# Designing a minibinder against a DUF924 domain-containing protein

The target is a DUF924 domain-containing protein from Gammaproteobacteria, and the binder is a 93-residue minibinder.

Target sequence: MQYKDVLDFWFNELEVKDWFAKNLDLDEQIRQRFGKLHQSAVQCELYSWREMPEGRLAEIIVLDQFSRNLYRDSAKAFAADALALALAQQAVQLGEDNKLTSEQKSFLYMPICIASPC

Starting binder sequence: MSVREREIDRIIIGILFVAAGPKEEGSEEFSDEKVEEFREHLEDLYDAGELEEHEDLFIEELKVRAEAMGLSKKQIDAIMKVAEEVKEKYRRR

Modelled complex:
């Protein structure tokens, strides 16, 4: 599984409505296709993806967004928040956010915004 | 904060970020395209049944989060107007 597979799925296969609205069939598809990848992400095994700005974004999407699809109505959906936040903060500090499209940047910044109002 | 409240909060943040994009320097208004994008997101949530009994929580927190993210008064007014319009559209269902 390469990070481009995650990006193609999230930005090209999905429609905008799929990003935020509940869809149990989509959740099952994510579980079947990316469930093992999500396990690797939470164990920090995808560190090689951090060599590229898009790879870091894909890791963040797996940690921040796929957790929602995998763990609806469960606190487990938030268990990877700290890791996603750290990756996003480092991407911004390195200026890697400037190498992403506007749409991609929105998903890079979400973990930072989620943490701020606390 | 309950699991459900945290889920609603994340939905609000996601929609605001995608609709507003990364904060634009000097911009005080959303383009018509951005306003329609926000409307589409809200309609998708209603169609999916995501809000159900949590509509009031969503509307209250939408304004709070938009303010915290630094949106201008004009941007917030536009978002809240759209939210009211969509709420009214779906109340008759």
């Amino acid at each position: 599984m390469q990070y481009k597979d995650v990006l193609d799925f999230w930005f090209n296969e999905l429609e905008v409505k799929d990003w935020f609205a509940k869809n149990l069939d989509l959740d099952e598809q994510i579980r079947q296709r990316f469930g093992k990848l999500h396990q690797s992400a939470v164990q920090c095994e995808l560190y090689s993806w951090r060599e590229m700005p898009e790879g870091r974004l894909a890791e963040i999407i797996v940690l921040d967004q796929f957790s929602r699809n995998l763990y609806r109505d469960s606190a487990k959906a938030f268990a990877a928040d700290a890791l996603a936040l750290a990756l996003a903060q480092q991407a911004v500090q390195l200026g890697e956010d400037n190498k992403l499209t506007s749409e991609q940047k929105s998903f890079l910044y979400m973990p930072i915004c989620i943490a701020s109002p606390c | 904060m309950s699991v459900r409240e945290r889920e609603i909060d994340r939905i609000i943040i996601g929609i605001l970020f995608v609709a507003a994009g990364p904060k634009e320097e000097g911009s005080e208004e959303f383009s018509d395209e951005k306003v329609e994008e926000f409307r589409e997101h809200l309609e998708d949530l209603y169609d999916a049944g995501e809000l159900e009994e949590h509509e009031d929580l969503f509307i209250e927190e939408l304004k709070v989060r938009a303010e915290a993210m630094g949106l201008s008064k004009k941007q917030i007014d536009a978002i809240m107007k759209v939210a009211e319009e969509v709420k009214e559209k779906y109340r008759r269902r």

Both the structures and the binding changes described here are computed by a model; nobody has measured them.

## Trial 1

The effect of aspartate in place of Glu7, alanine in place of Gly14 and alanine in place of Val18 on predicted binding, judged against the starting design, is a large reduction. All three sit in helix 1 of the binder. Before the change, Glu7's side chain hydrogen-bonds to the backbone of the target's Asp73, despite the like charge nearby, and Val18 lies against the target's Trp19, Phe20 and Phe107. Gly14 makes only slight contact. The model can't place the triple mutant reliably, so its new contacts can't be read. Alanine is smaller than valine, which may cost greasy contact, but the three mutations can't be separated. The starting design remains the running best.

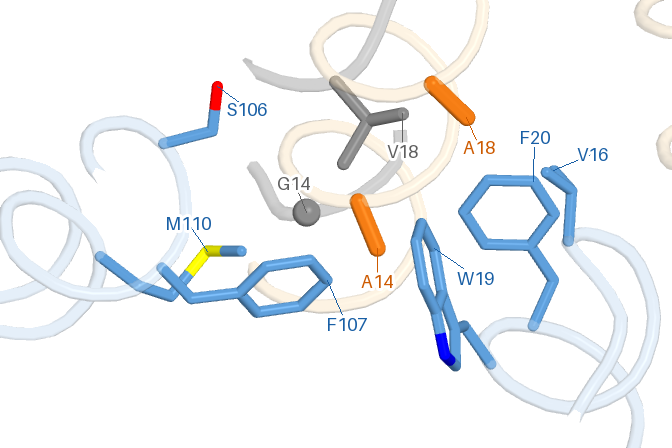
Close-up of alanine in place of Val18 and Gly14, old side chains gray and new ones orange, with target residues Val16, Trp19, Phe20, Ser106, Phe107 and Met110 in blue. Throughout, dashed lines are the polar contacts of just the one model drawn; the discussion ignores those that don't recur across predictions.

## Trial 2

What proline in place of Glu50 produces, where the target is concerned, is predicted binding that is about unaltered. This residue sits in the loop after helix 2. Glu50's side chain hydrogen-bonds to the backbone of the target's Lys22 and rests on that residue. Proline gives up both, keeping only a slight touch on the target's Phe20. Proline's side chain can't form such a hydrogen bond, yet the prediction hardly moves, so Glu50 was probably contributing little overall. The mutation isn't carried forward.

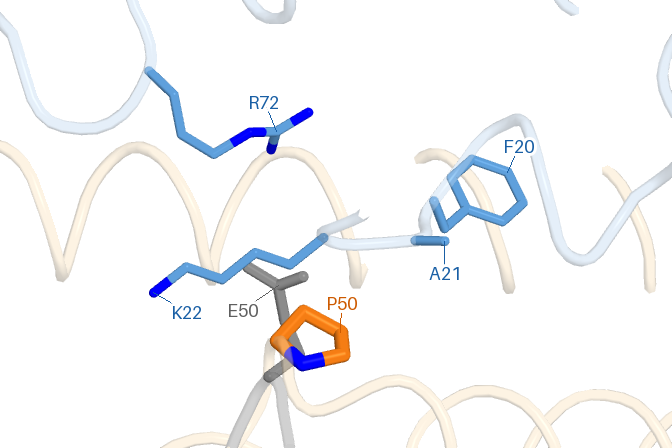
Close-up of proline in place of Glu50, with target residues Phe20, Ala21, Lys22 and Arg72.

## Trial 3

Checked valine in place of Ile15 in silico; it looks like a plain binder downgrade. Ile15 is in helix 1 and presses against the target's Phe20. Valine still reaches the same phenylalanine, but it is one carbon smaller, so the likely cost is a little lost hydrophobic contact. Ile15 stays.

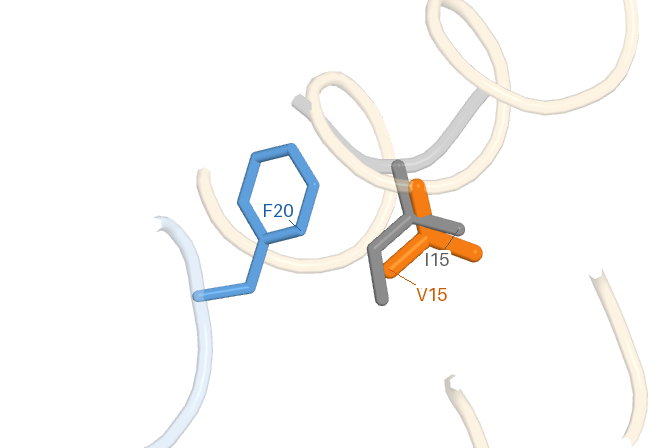
Close-up of valine in place of Ile15, with target residue Phe20.

## Trial 4

The effect of valine in place of Glu7, tyrosine in place of Arg10 and asparagine in place of Val18 on predicted binding, judged against the running best, is a large reduction. In the running best, Arg10 forms salt bridges with the target's Asp64 and Asp81 and also lies along its Phe78 and Ile114. Tyrosine has no positive charge to offer those aspartates, which may be part of the problem. The other two mutations remove Glu7's hydrogen-bonding side chain and put a polar group where Val18 meets aromatic residues. No trustworthy bound structure comes out, so the blame can't be divided. None of the three is kept.

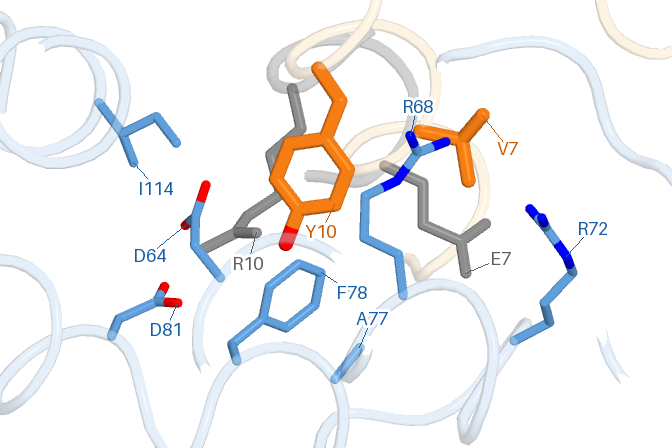
Close-up of tyrosine in place of Arg10 and valine in place of Glu7, with the variant laid onto the earlier design's pose and target residues Asp64, Arg68, Arg72, Ala77, Phe78, Asp81 and Ile114.

## Trial 5

What asparagine in place of Ile13, asparagine in place of Ile15 and glutamine in place of Arg65 produce together, where the target is concerned, is much weaker predicted binding. Ile13, in helix 1, sits against the target's Cys113 and Ile114, while Ile15 covers the target's Phe20. Arg65, in helix 3, makes only light contact with Cys113 and Ile114. Asparagine is polar and a poor match for greasy neighbors, a plausible reason for the loss. The model is unsure where this variant docks, and the three effects stay entangled. The running best is unchanged.

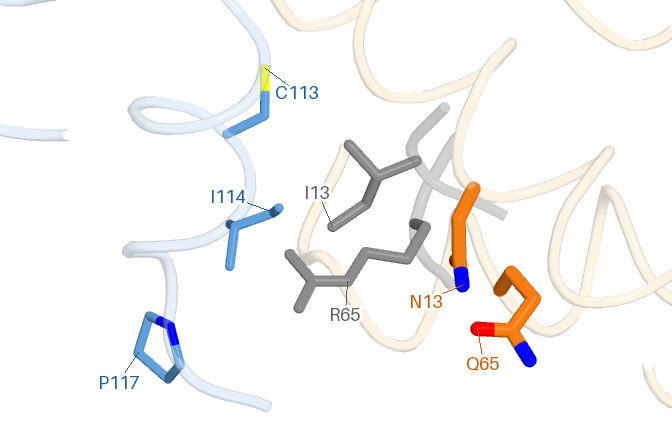
Close-up of asparagine in place of Ile13 and glutamine in place of Arg65, with target residues Cys113, Ile114 and Pro117.

## Trial 6

Checked leucine in place of Ile13 in silico; it looks like a plain binder downgrade. Leucine touches the same two target residues as isoleucine did, Cys113 and Ile114, and is equally hydrophobic. Val18 loses its contact with the target's Phe107, but that also happens in the neutral Trial 2. The contacts therefore don't explain this result. Ile13 stays.

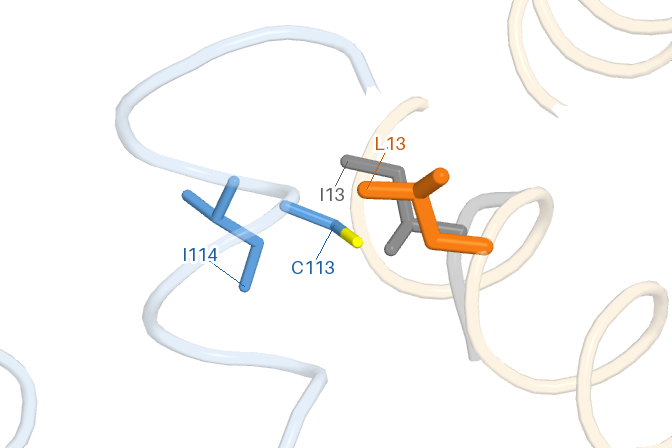
Close-up of leucine in place of Ile13, with target residues Cys113 and Ile114.

## Trial 7

The effect of tyrosine in place of Ile11, alanine in place of Val18 and glutamate in place of Asp44 on predicted binding, judged against the running best, is a large reduction. Ile11 only grazes the target's Phe20 and Arg68 from helix 1. Val18 fills space beside Trp19, Phe20 and Phe107, and Asp44, in helix 2, rests on the target's Lys17. Glutamate keeps Asp44's negative charge, so the loss may owe more to the change in size at the other two positions. That is only a guess, because the predicted complex is too uncertain to show new contacts. All three mutations are dropped.

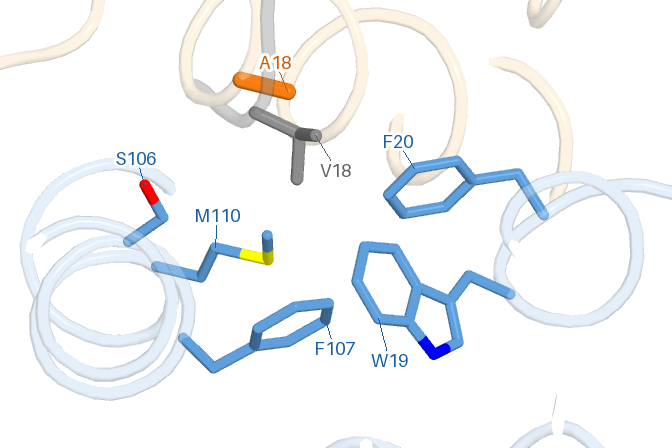
Close-up of alanine in place of Val18, with the variant laid onto the earlier design's pose and target residues Trp19, Phe20, Ser106, Phe107 and Met110.

## Trial 8

What tyrosine in place of Val3, tyrosine in place of Arg6 and serine in place of Arg10 produce together, where the target is concerned, is much weaker predicted binding. All three are in helix 1. Val3 nestles against the target's Asp73, Ser74 and Ala75. Arg6 forms a salt bridge with Asp81 and lies on Phe78, close to where Arg10 makes its own salt bridges. Two positive charges facing target aspartates vanish at once, which probably hurts. With no dependable binding pose, Val3's share can't be judged. The running best still stands.

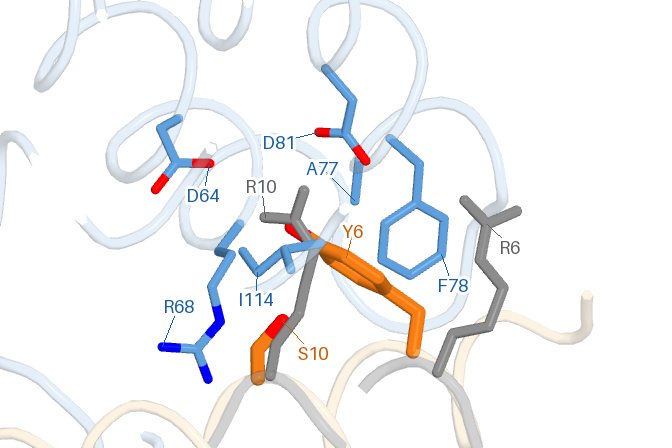
Close-up of serine in place of Arg10 and tyrosine in place of Arg6, with the variant laid onto the earlier design's pose and target residues Asp64, Arg68, Ala77, Phe78, Asp81 and Ile114.

## Trial 9

Checked aspartate in place of Glu7, valine in place of Ile13 and glycine in place of Ala48 in silico; the set looks like a large binder downgrade. Glu7 hydrogen-bonds to the backbone of the target's Asp73, Ile13 contacts Cys113 and Ile114, and Ala48, in helix 2, lightly meets Ala21 and Lys22. Every replacement is smaller than the original, so lost reach and contact are a reasonable suspicion. The modelled placement is too doubtful to confirm it or to single out one mutation. Nothing is carried forward.

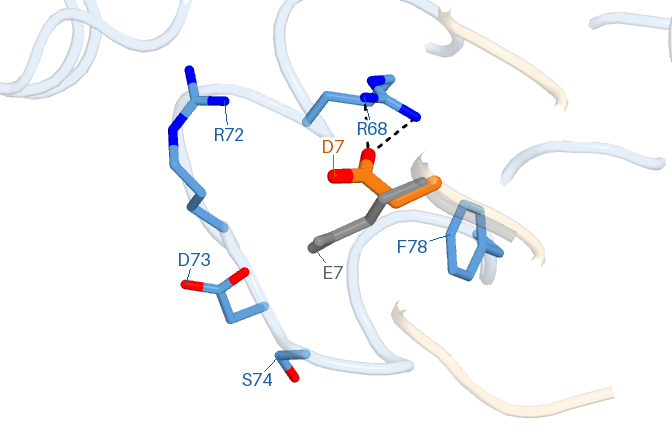
Close-up of aspartate in place of Glu7, with target residues Arg68, Arg72, Asp73, Ser74 and Phe78.

## Trial 10

The effect of asparagine in place of Glu50 on predicted binding, judged against the running best, is a large improvement. Where Glu50 hydrogen-bonds to the backbone of the target's Lys22 alone, Asn50 does so to the backbones of both Phe20 and Lys22, and it lies against Ala21 as well as Lys22. A compact, neutral, polar side chain seems to suit this stretch of exposed target backbone. This is a single mutation, so the gain belongs to it. Asn50 is carried forward in the new running best.

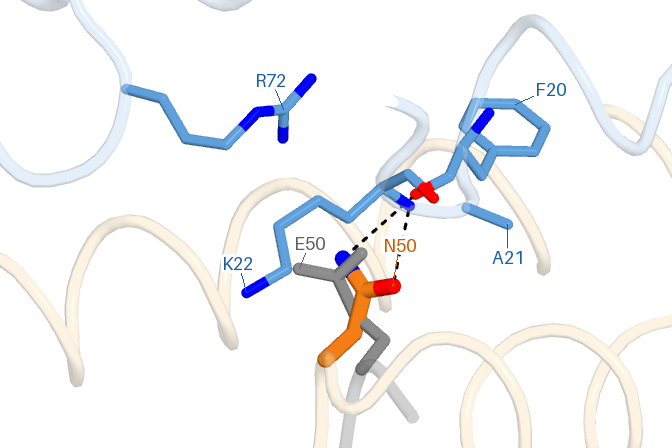
Close-up of asparagine in place of Glu50, with target residues Phe20, Ala21, Lys22 and Arg72.

## Trial 11

What arginine in place of Ala68 produces, where the target is concerned, is much weaker predicted binding. Ala68 is in helix 3 and has no steady target contact. Arg68 gains some: it rests on the target's Pro117, and its backbone hydrogen-bonds to that of Cys118. Meanwhile, the binder's Arg65 loses its hydrogen bond to the backbone of Ser116. Arginine is far bulkier than alanine, so fitting it in may cost more than the new contacts return. Ala68 stays.

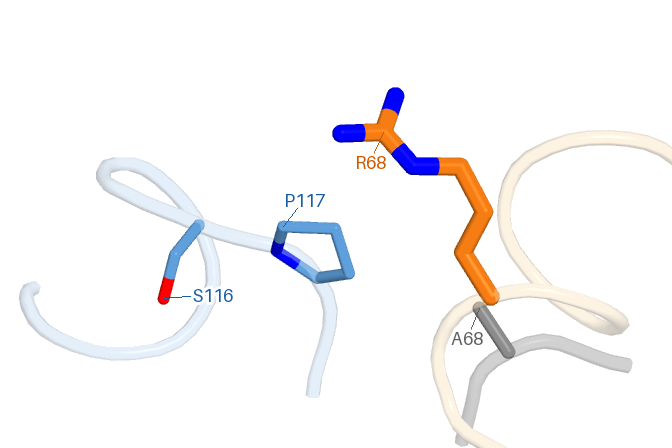
Close-up of arginine in place of Ala68, with target residues Ser116 and Pro117.

## Trial 12

Checked histidine in place of Arg10, proline in place of Ala48 and arginine in place of Asn50 in silico; the set looks like a large binder downgrade. His10 hydrogen-bonds to the target's Asp64 and Gln65 but loses the salt bridges to Asp64 and Asp81. Pro48 loses Ala48's contacts with Ala21 and Lys22. Arg50 gives up both of Asn50's backbone hydrogen bonds and brings a positive charge close to Lys22, a likely source of repulsion. The three can't be ranked against each other, and all are left behind.

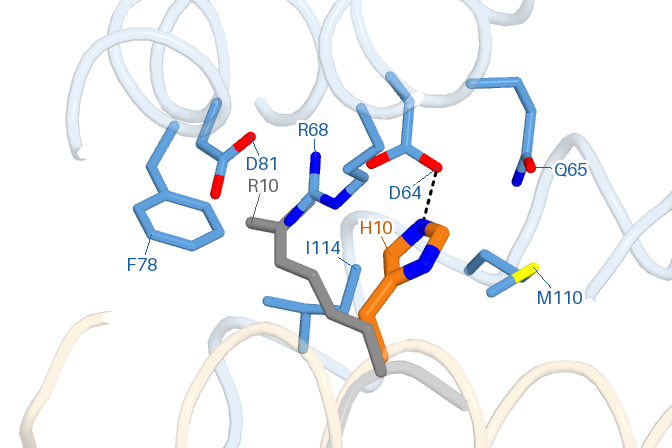
Close-up of histidine in place of Arg10, with target residues Asp64, Gln65, Arg68, Phe78, Asp81, Met110 and Ile114.

## Trial 13

The effect of proline in place of Lys23 on predicted binding, judged against the running best, is roughly neutral. Lys23 sits in the loop after helix 1 and has no steady partner on the target. Pro23 picks up a contact with the target's Tyr109, but the extra touch doesn't translate into a predicted gain. Lys23 is retained.

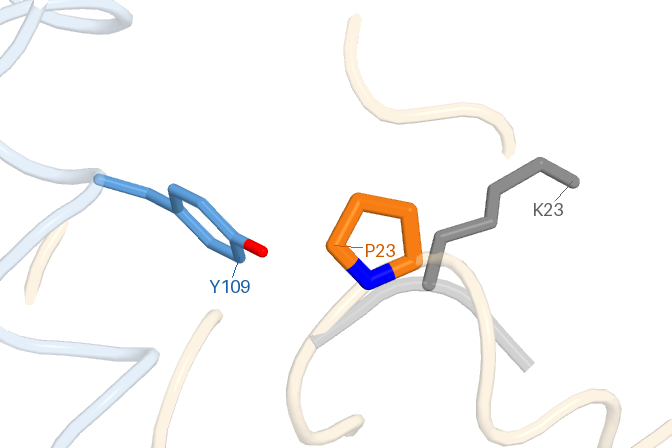
Close-up of proline in place of Lys23, with target residue Tyr109.

## Trial 14

What aspartate in place of Glu24 produces, where the target is concerned, is predicted binding that is about unaltered. This loop residue has no steady target contact before or after, and the negative charge is preserved, so a flat result is unsurprising. Glu24 is retained.

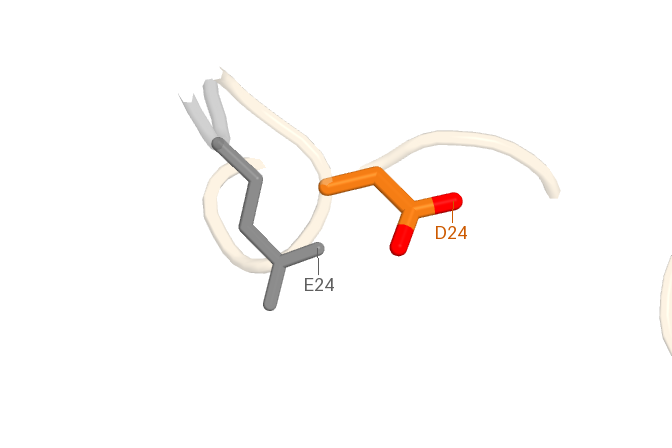
Close-up of aspartate in place of Glu24, with no target residue close enough to be drawn.

## Trial 15

Checked leucine in place of His41, alanine in place of Glu61 and leucine in place of Met69 in silico; the set looks like a plain binder upgrade. His41, in helix 2, lies against the target's Val16, whereas Leu41 meets Phe20. In helix 3, Leu69 keeps Met69's contact with Cys113, and position 61 touches nothing steadily in either version. A greasy leucine beside Phe20 may well help, but no variant isolates it. All three mutations are carried forward with Asn50.

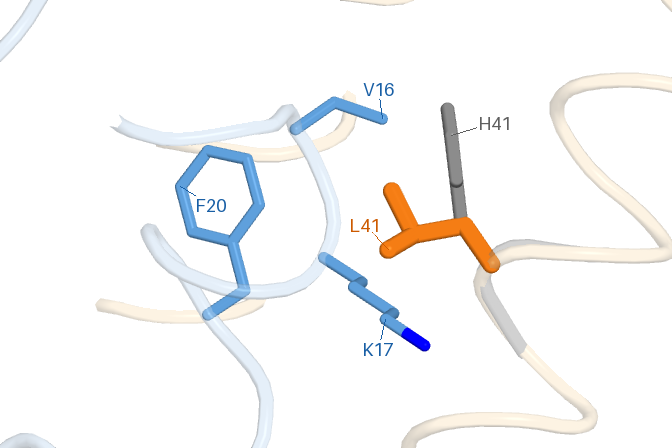
Close-up of leucine in place of His41, with target residues Val16, Lys17 and Phe20.

## Trial 16

The effect of lysine in place of Arg6, isoleucine in place of Phe17 and arginine in place of Asp44 on predicted binding, judged against the running best, is a plain reduction. Lys6 still lies on the target's Phe78 but no longer forms the salt bridge with Asp81. Ile17, at the end of helix 1, keeps Ser106, Met110 and Cys113 but loses Tyr109. Arg44 still rests on Lys17, now with like charges facing each other, which is probably unfavorable. The shares of the three remain unknown, and none is kept.

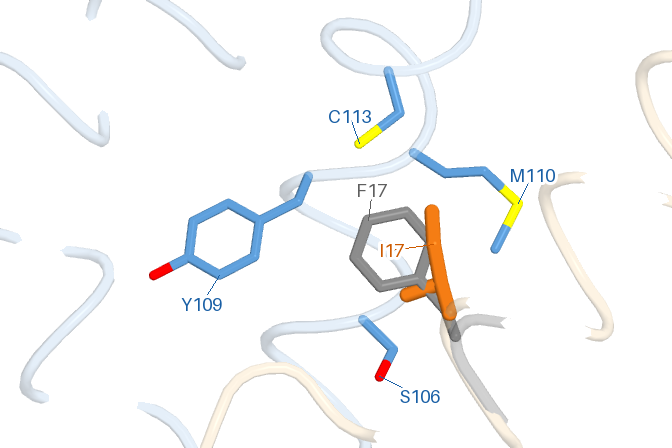
Close-up of isoleucine in place of Phe17, with target residues Ser106, Tyr109, Met110 and Cys113.

## The best design

The best design overall is the one from Trial 15. It carries Asn50, Leu41, Ala61 and Leu69, and its binding is predicted to be far better than that of the starting design.

Final binder sequence: MSVREREIDRIIIGILFVAAGPKEEGSEEFSDEKVEEFRELLEDLYDAGNLEEHEDLFIEALKVRAEALGLSKKQIDAIMKVAEEVKEKYRRR

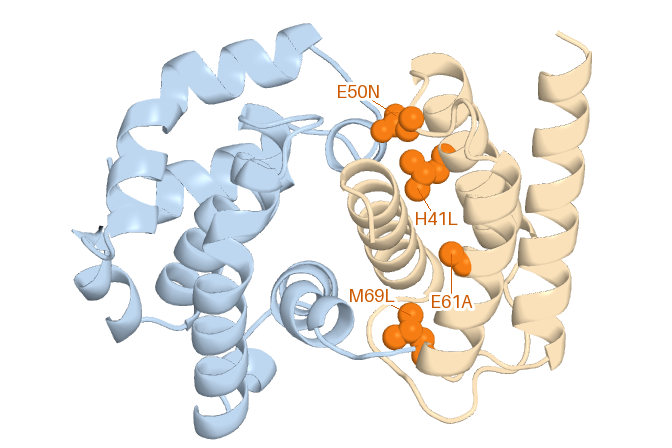
The whole final complex, target pale blue and binder pale orange, with the side chains that differ from the start shown as orange spheres.

## What this target wants from a binder

The predictions favor a greasy face on helix 1. Ile15 against the target's Phe20 and Ile13 against Cys113 and Ile114 are the best supported, since even valine at 15 and leucine at 13 cost binding on their own. Val18 beside Trp19 and Phe20, and Phe17 beside Tyr109 and Met110, look worth keeping, though they were changed only in company.

On the same helix, the predictions favor arginine at 6 and 10, facing Asp81, and glutamate at 7, reaching the backbone of Asp73. Every set that altered them did worse, but none tested them alone.

Position 50 gives the clearest lesson: a small, neutral side chain that hydrogen-bonds to the backbones of Phe20 and Lys22 is favored. Glutamate and proline come out about equal to each other and well behind asparagine, and arginine appears only in a losing set. Nearby, leucine at 41 is a promising partner for Phe20, and a negative charge at 44 makes sense opposite Lys17, both with the doubt that comes from grouped mutations.

What the predictions advise against is polar residues in the greasy patch and a bulky arginine at 68. They also warn against counting contacts: Arg68 and Pro23 both gain some, and neither improves predicted binding.